# An antibody Fv at the surface of a DUF2513 protein

The binder, an antibody Fv, covers a mixed patch of loop, strand and helix on a DUF2513 domain-containing protein from Chloroflexota. This surface presents an adjacent lysine and arginine, several polar groups, and nonpolar side chains that include a methionine and a phenylalanine. All structures and binding outcomes here are computed, and none comes from an experiment.

Target sequence: MKRYMALILEILRFTERQCGDEHMIQPPEIDGYTPRQVHYHVGLCGEAGYLHVQASSKRGEFFIQSLTWQGHEELDKHRNGARS

Starting design: VH: QVQLPESGPRLVKPSETLSLTCSVSGESISDIRADWTWIRQHPGKGLEWIGNINYRGQTLYSPSLKTRLTISIDTSKNQFYLRLNSATAADTAVYYCARDFSEYDDDLGRLIRNMVWGQGTTVTVSS VL: DIVMTQSPLSLPVTPGEPASISCRSSQSLLSNLGYNYLDWYLQKPGQSPQLLIYLASNRASGVPDRFSGSGSGTYFTLKISRVEAEDVGVYYCMQDLLNKYTFGQGTKVEIK

Folding the sequences together gives this model.
Amino acid sequence: MKRYMALILEILRFTERQCGDEHMIQPPEIDGYTPRQVHYHVGLCGEAGYLHVQASSKRGEFFIQSLTWQGHEELDKHRNGARS
Amino acid sequence: QVQLPESGPRLVKPSETLSLTCSVSGESISDIRADWTWIRQHPGKGLEWIGNINYRGQTLYSPSLKTRLTISIDTSKNQFYLRLNSATAADTAVYYCARDFSEYDDDLGRLIRNMVWGQGTTVTVSS
Amino acid sequence: DIVMTQSPLSLPVTPGEPASISCRSSQSLLSNLGYNYLDWYLQKPGQSPQLLIYLASNRASGVPDRFSGSGSGTYFTLKISRVEAEDVGVYYCMQDLLNKYTFGQGTKVEIK
């Protein structure tokens, strides 16, 4: 499955907007990507240290807990006149 | 055939720690398709989820028990564990361990699931 | 926190007759992958619970075809087309949408 940096950033933006006090949410639906692609990229966000994620070993799914410090910094880079 | 015998002390004094072991046979506890689960049933009552642990060691806990609860896994012994601190009489129950298994079946084109329960062990919290 | 509510809580039946149990969730159980994360369990007297129906409508291995599940979102039904004496016990619905389980209160099915 191909990695799309645009999808990574949309997942980080979604997580920032969902700044509720509780931690476990489903990956979002994102236009232009299949649900399988979104779940895969949530896993990549965990590997990259951008998100705290919960693995669902029984379903091959990842659930989003929160942005990490590095996740916030990565998102901020793209807000402050980001380079693609 | 997966088997999940529960073991541990059957009588626990109030304020002590309730500790149980689930010994898994017939399958590796490291199987990425499974989550390992503790569930209890109070006398004459329904089922109550306690928590689960996955192959990565990540845990999810019932909110009502979270502050007293630890679930852990030892892949070398093929076992997972329940520790419930500061036991009270309200913790008297039958305790079950279980395997919650899922995999995608290419022929059916969908997820399939299976849940295997241990036989249960009764724990009494009493003076 | 997802609350599961079963109805009825007690269901006396005559063998050969149909039976129906409903389960309501406080939130939709339909995931963005298109699955309803709702299971049905039977606990026969003196036994551990056993899985009957998974993902709302799929019979588990070895479950007779007189058992069927239906529903989506927040409302689900388990039906037994012709109750047999071996079907007595307590039926539970369970959700695990985010791998955090919640059981319904249980429905005791017994012969009248």

Numbering is sequential along each chain rather than by an antibody scheme. Binder residues carry the prefix VH or VL, and residues without a prefix belong to the target. Each step mutates the parent, the best design so far, and is compared with it.

## The K58 site and the CDR-H2 edge

Step 1 tests VH D35N + VL Y101A. VH D35, in CDR-H1, lies against K58 and forms a salt bridge with it, while VL Y101, in CDR-L3, only grazes the same lysine. The pair is expected to hurt, and the starting design remains the parent. The variant cannot be placed reliably on the target, so its contacts are unknown. Removing a negative charge beside K58 is a plausible cause, although the lost tyrosine ring may also matter.

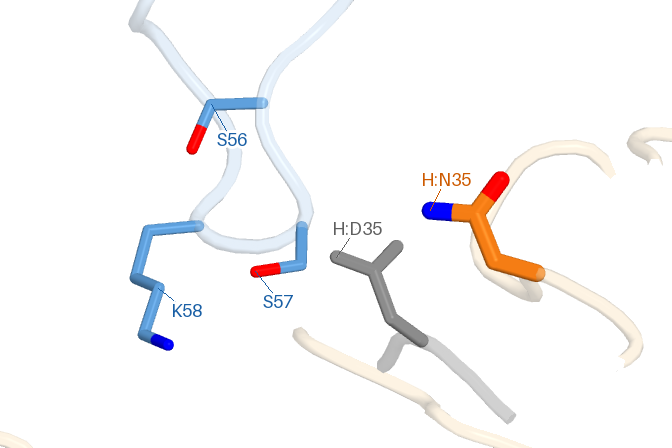
VH D35N is shown near S56, S57 and K58, with the old side chain gray, the new one orange and target residues blue. Throughout, dashed lines are the polar contacts of just the one model drawn; the text counts only contacts that most of the models share.

Step 2 alters CDR-H2 with VH Q58H + VH L60Y. The glutamine hydrogen-bonds to the backbone of V53 and A55 and rests on Q54, and the leucine contacts M24 and Q54. These mutations are expected to hurt greatly and are dropped. No dependable complex emerges. Two rigid rings may fit poorly along this edge, and histidine may not reach the backbone groups that glutamine does.

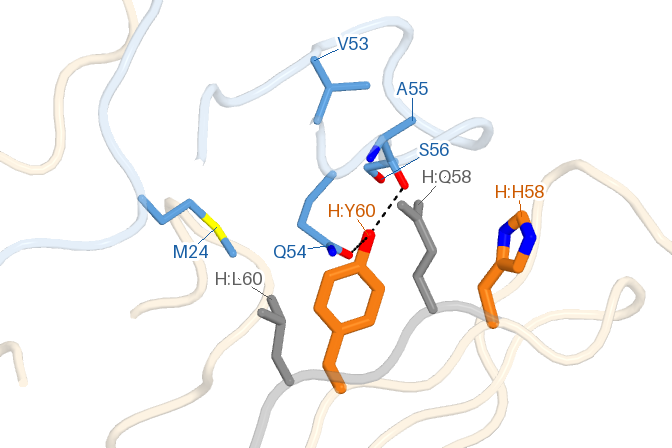
VH Q58H + VH L60Y is shown with M24, V53, Q54, A55 and S56.

In step 3, VH D35G + VL D96Q replaces two aspartates: the first pairs with K58, and the second, in CDR-L3, with both K58 and R59. The change is expected to hurt severely, so the parent stands. The binding geometry is unresolved. As in step 1, less negative charge faces the basic pair, which may explain the result, and glycine could also loosen CDR-H1.

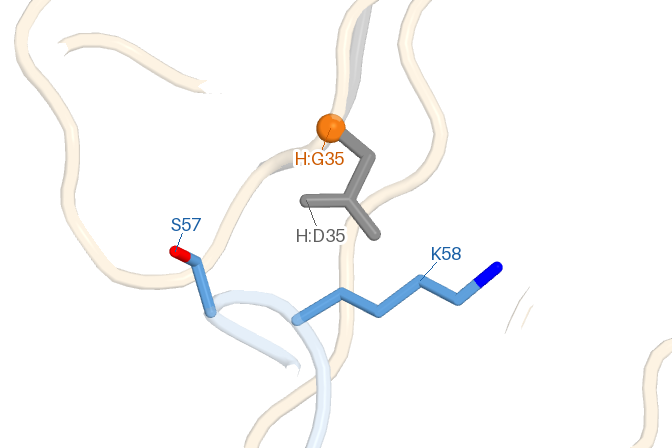
VH D35G is laid onto the parent's pose beside S57 and K58.

Step 4 introduces VH A34Y + VH N54R. The alanine has marginal contact with S57 and K58, and the asparagine hydrogen-bonds to the A55 backbone. This combination is expected to hurt and is not kept. With no trustworthy placement, the reason is conjecture: both side chains grow considerably, and arginine adds positive charge near an already basic site.

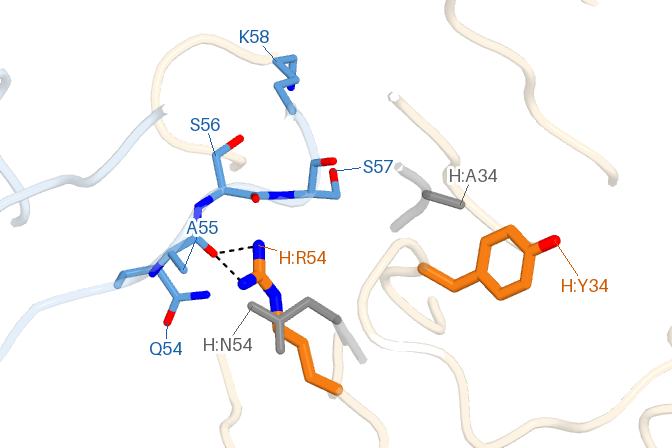
VH A34Y + VH N54R appears with the target stretch from Q54 to K58.

Step 5 combines VH D100F + VL S31V. VH D100, in CDR-H3, forms a salt bridge with K58, whereas VL S31, in CDR-L1, just brushes Q26. Together they are expected to hurt greatly, and the parent is retained. The modelled arrangement is too uncertain to give contacts, and this step alone cannot assign the loss to either mutation.

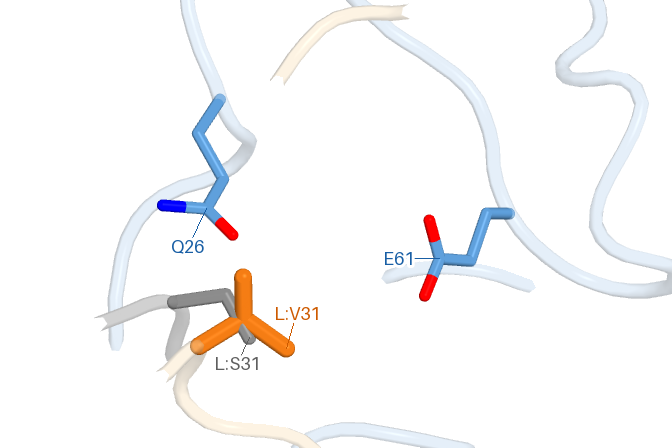
VL S31V is shown with Q26 and E61.

Step 6, VH L60F + VL L98E, changes two leucines that touch M24. The VH leucine also meets Q54, and the VL leucine meets F63. The variant is expected to hurt badly and is discarded. It has no well-defined bound position. A carboxylate probably suits the nonpolar M24 and F63 poorly, and a ring at VH 60 may crowd the edge, as suspected in step 2.

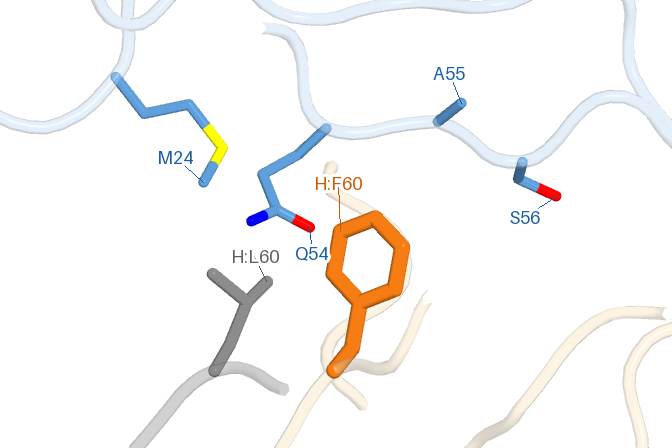
VH L60F is drawn beside M24, Q54, A55 and S56.

Step 7 makes the single mutation VH D100Y, at the CDR-H3 aspartate that pairs with K58. It is expected to make little difference, and the parent stays. The tyrosine loses the salt bridge and only skims S57, while VH R113 replaces VH S102 in contact with K58. This salt bridge therefore seems dispensable. The loss in step 5 may instead reflect VL S31V or the combination, although phenylalanine and tyrosine need not behave alike.

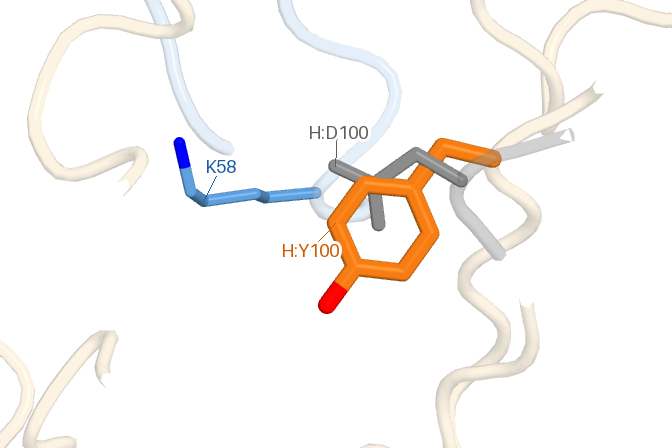
VH D100Y is shown next to K58.

## CDR-L1 and the surface around Q26 and H39

Step 8 tests VH I32L + VL N32K. The isoleucine lightly touches S57 and K58. The asparagine hydrogen-bonds to H39 and the P27 backbone, and through its own backbone to Q26. The pair is expected neither to help nor to hurt, and is not adopted. VH L32 remains peripheral. VL K32 keeps the backbone bond and lies along Q26 and E29, but gives up the bonds to P27 and H39. Elsewhere, VL Y37 and the VL L97 backbone gain hydrogen bonds to R59, while CDR-H2 loses packing against Q54 and A55. The gains and losses plausibly cancel.

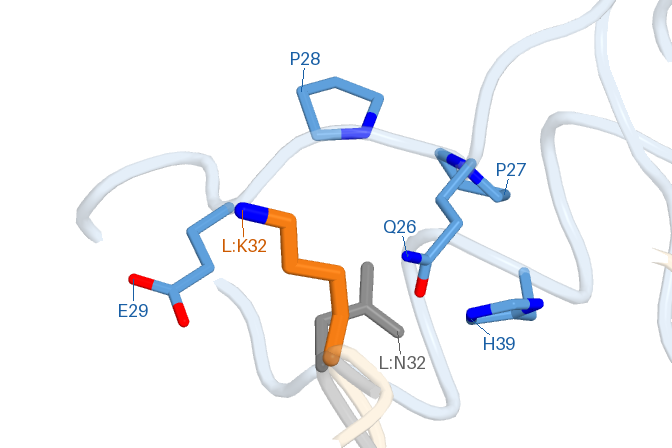
VL N32K is shown with Q26, P27, P28, E29 and H39.

Step 9, VL N32T + VL L98F, changes the same asparagine along with the CDR-L3 leucine that sits on M24 and F63. The mutations are expected to help, and the variant becomes the parent. VL T32 keeps the bonds to Q26 and H39 and rests against Q26, though the bond to P27 is lost. VL F98 spreads across M24, I25, Q26 and F63. The backbones of VL L30 and VL L97 gain bonds to Q26 and R59, respectively, while CDR-H2 loses contacts at V53 and A55. Broader coverage of the nonpolar patch is a likely contributor, but neither mutation is tested alone.

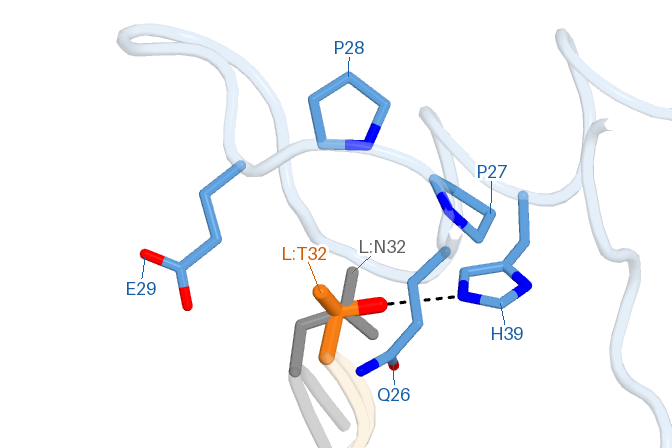
VL N32T is shown with Q26, P27, P28, E29 and H39.

Step 10 makes VL L33Y, where the leucine contacts P35, H39 and E61. This substitution is expected to help and is carried forward. The tyrosine lies against P27, H39 and E61, and hydrogen-bonds to H39 and the F62 backbone. VL T32 gains a bond to the P27 backbone as VL L30 loses its bond to Q26. Tyrosine probably suits this partly polar site because it preserves packing while adding a hydroxyl group that leucine lacks.

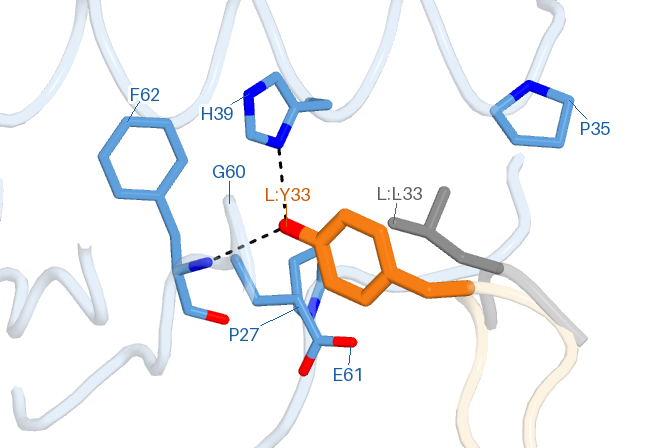
VL L33Y is drawn among P27, P35, H39, G60, E61 and F62.

## The loops around K58 and R59

Step 11 introduces VH L111S + VL L97Y. The VH leucine leans on R59, and the VL leucine bonds to that arginine through its backbone. The pair is expected to hurt greatly, leaving the parent in place. VH S111 has no persistent target contact, and VL Y97 meets Q26 without keeping the bond to R59. Weaker support for R59 from both chains is a reasonable explanation.

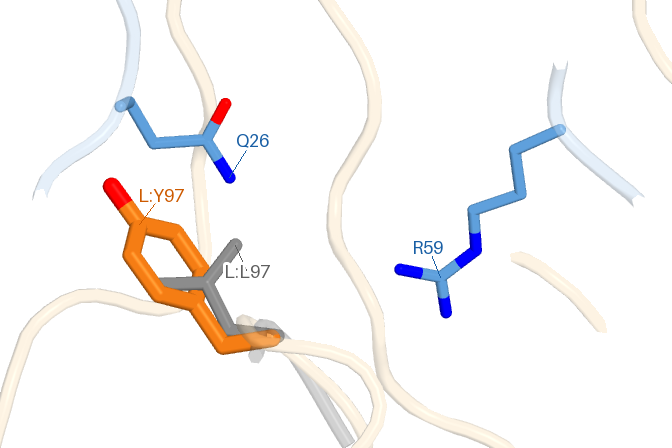
VL L97Y is shown with Q26 and R59.

Step 12 tests VH R110Y, at a CDR-H3 position with no lasting contact to the target. No appreciable effect is expected, and the arginine is kept. The tyrosine also stays clear of the target, which probably explains the tolerance.

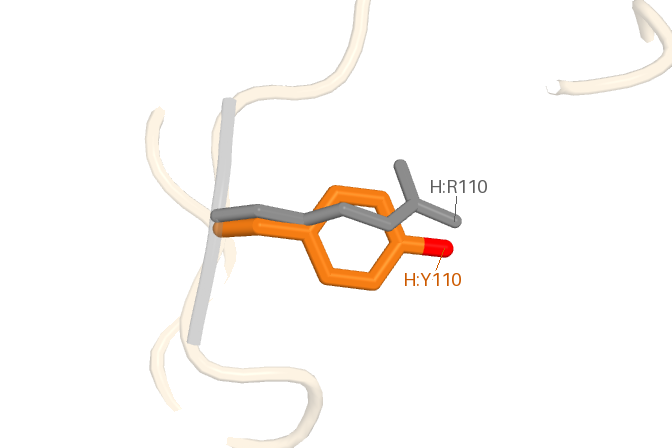
VH R110Y is shown with no target residue close enough to draw.

Step 13 alters CDR-L3 with VL L97F + VL K100S. In the parent, the leucine's backbone bonds to R59 and the lysine lies against M24. The change is expected to hurt severely and is set aside. The complex is too uncertain for its contacts to explain why. Both variants with a ring at VL 97 fare poorly, suggesting that bulk here disturbs the loop, but each carries a second mutation.

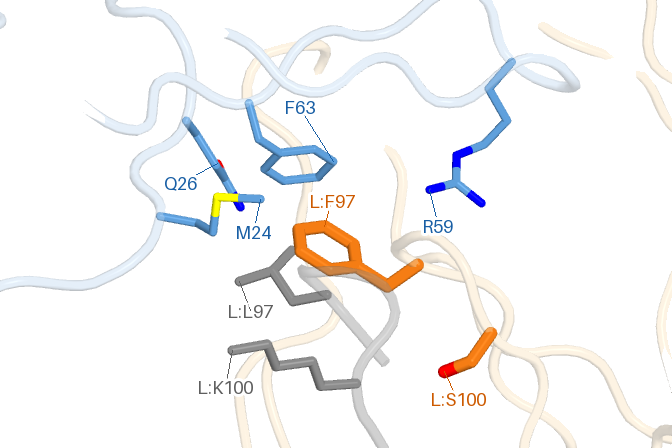
VL L97F + VL K100S appears with M24, Q26, R59 and F63.

Step 14 combines VH S102D + VL L30E. The serine touches K58, and the leucine has no stable target contact. These mutations are expected to hurt greatly, so the parent is unchanged. VH D102 forms salt bridges with K58 and R59, the VL E30 backbone bonds to Q26, and VL D96 regains a salt bridge with K58. However, VH D35 loses its own bridge to K58, VH L111 leaves R59, VL Y33 leaves P27, and the positive VH R113 approaches R59. The new charge pairs seem to come at the cost of a better existing arrangement.

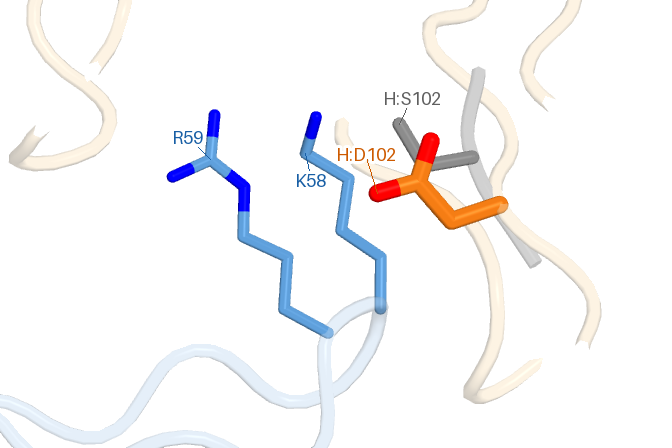
VH S102D is shown beside K58 and R59.

Step 15 tests VH I32E + VL N99L. The isoleucine grazes S57 and K58, and the asparagine hydrogen-bonds to K58 in this parent. The pair is expected to help, and both mutations are kept. VH E32 settles against S57 and forms a backbone-to-backbone hydrogen bond with K58, with no salt bridge modelled. VL L99 exchanges the polar contact for packing against S56, R59 and F63. A closer fit probably accounts for the gain, though the two contributions cannot be separated.

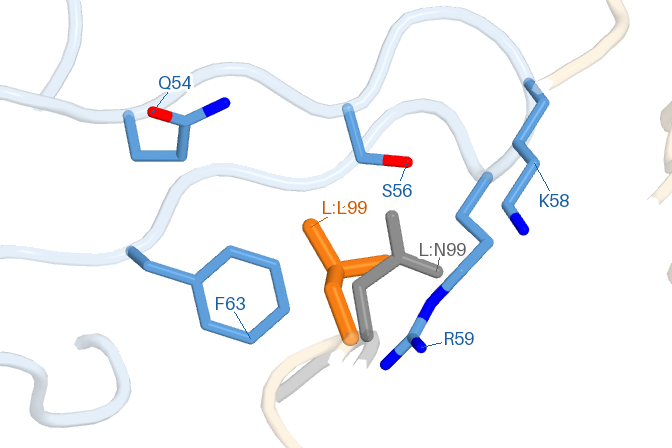
VL N99L is drawn with Q54, S56, K58, R59 and F63.

## The interface as a whole

The best design overall carries VH I32E + VL N32T + VL L33Y + VL L98F + VL N99L. Relative to the starting design, this set is expected to help greatly, and its interface is predicted with confidence.

Final design: VH: QVQLPESGPRLVKPSETLSLTCSVSGESISDERADWTWIRQHPGKGLEWIGNINYRGQTLYSPSLKTRLTISIDTSKNQFYLRLNSATAADTAVYYCARDFSEYDDDLGRLIRNMVWGQGTTVTVSS VL: DIVMTQSPLSLPVTPGEPASISCRSSQSLLSTYGYNYLDWYLQKPGQSPQLLIYLASNRASGVPDRFSGSGSGTYFTLKISRVEAEDVGVYYCMQDLFLKYTFGQGTKVEIK

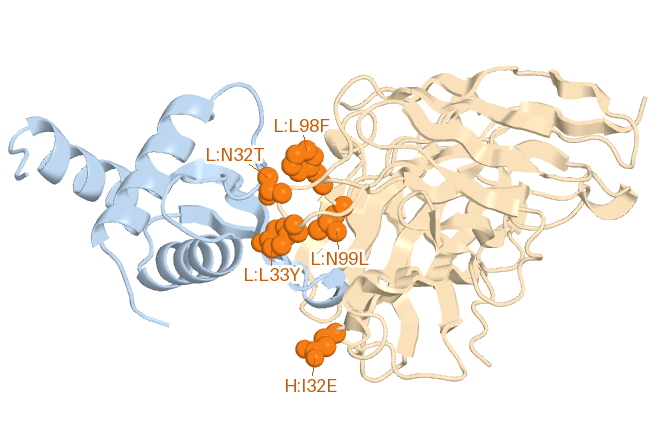
The whole final complex is shown with the target pale blue, the binder pale orange and side chains that differ from the start as orange spheres.

On the VL side, the predictions favor packing combined with well-placed hydrogen bonds. The clearest case is tyrosine at VL 33, facing P27, H39, E61 and the F62 backbone, since it is the only gain from a single mutation. Paired mutations support a small polar residue at VL 32, an aromatic ring at VL 98 over M24 and F63, and an aliphatic side chain at VL 99.

Around the basic pair, the favored arrangement holds K58 with aspartate at VH 35, serine at VH 102 and the backbone of VH E32. VH D100 also pairs with K58 but tolerates tyrosine. R59 is held by VH L111, VL Y37 and the backbones of VL D96 and VL L97.

The predictions argue against removing the acids at VH 35 and VL 96, adding acids at VH 102 and VL 30, charging VL 98, shrinking VH 111, or placing valine at VL 31. They also disfavor rings at VL 97 and bulkier residues at VH 34 or in CDR-H2, even though that loop is not among the final contacts. Each of these cautions rests on paired mutations, so it applies more firmly to the tested combination than to any single position.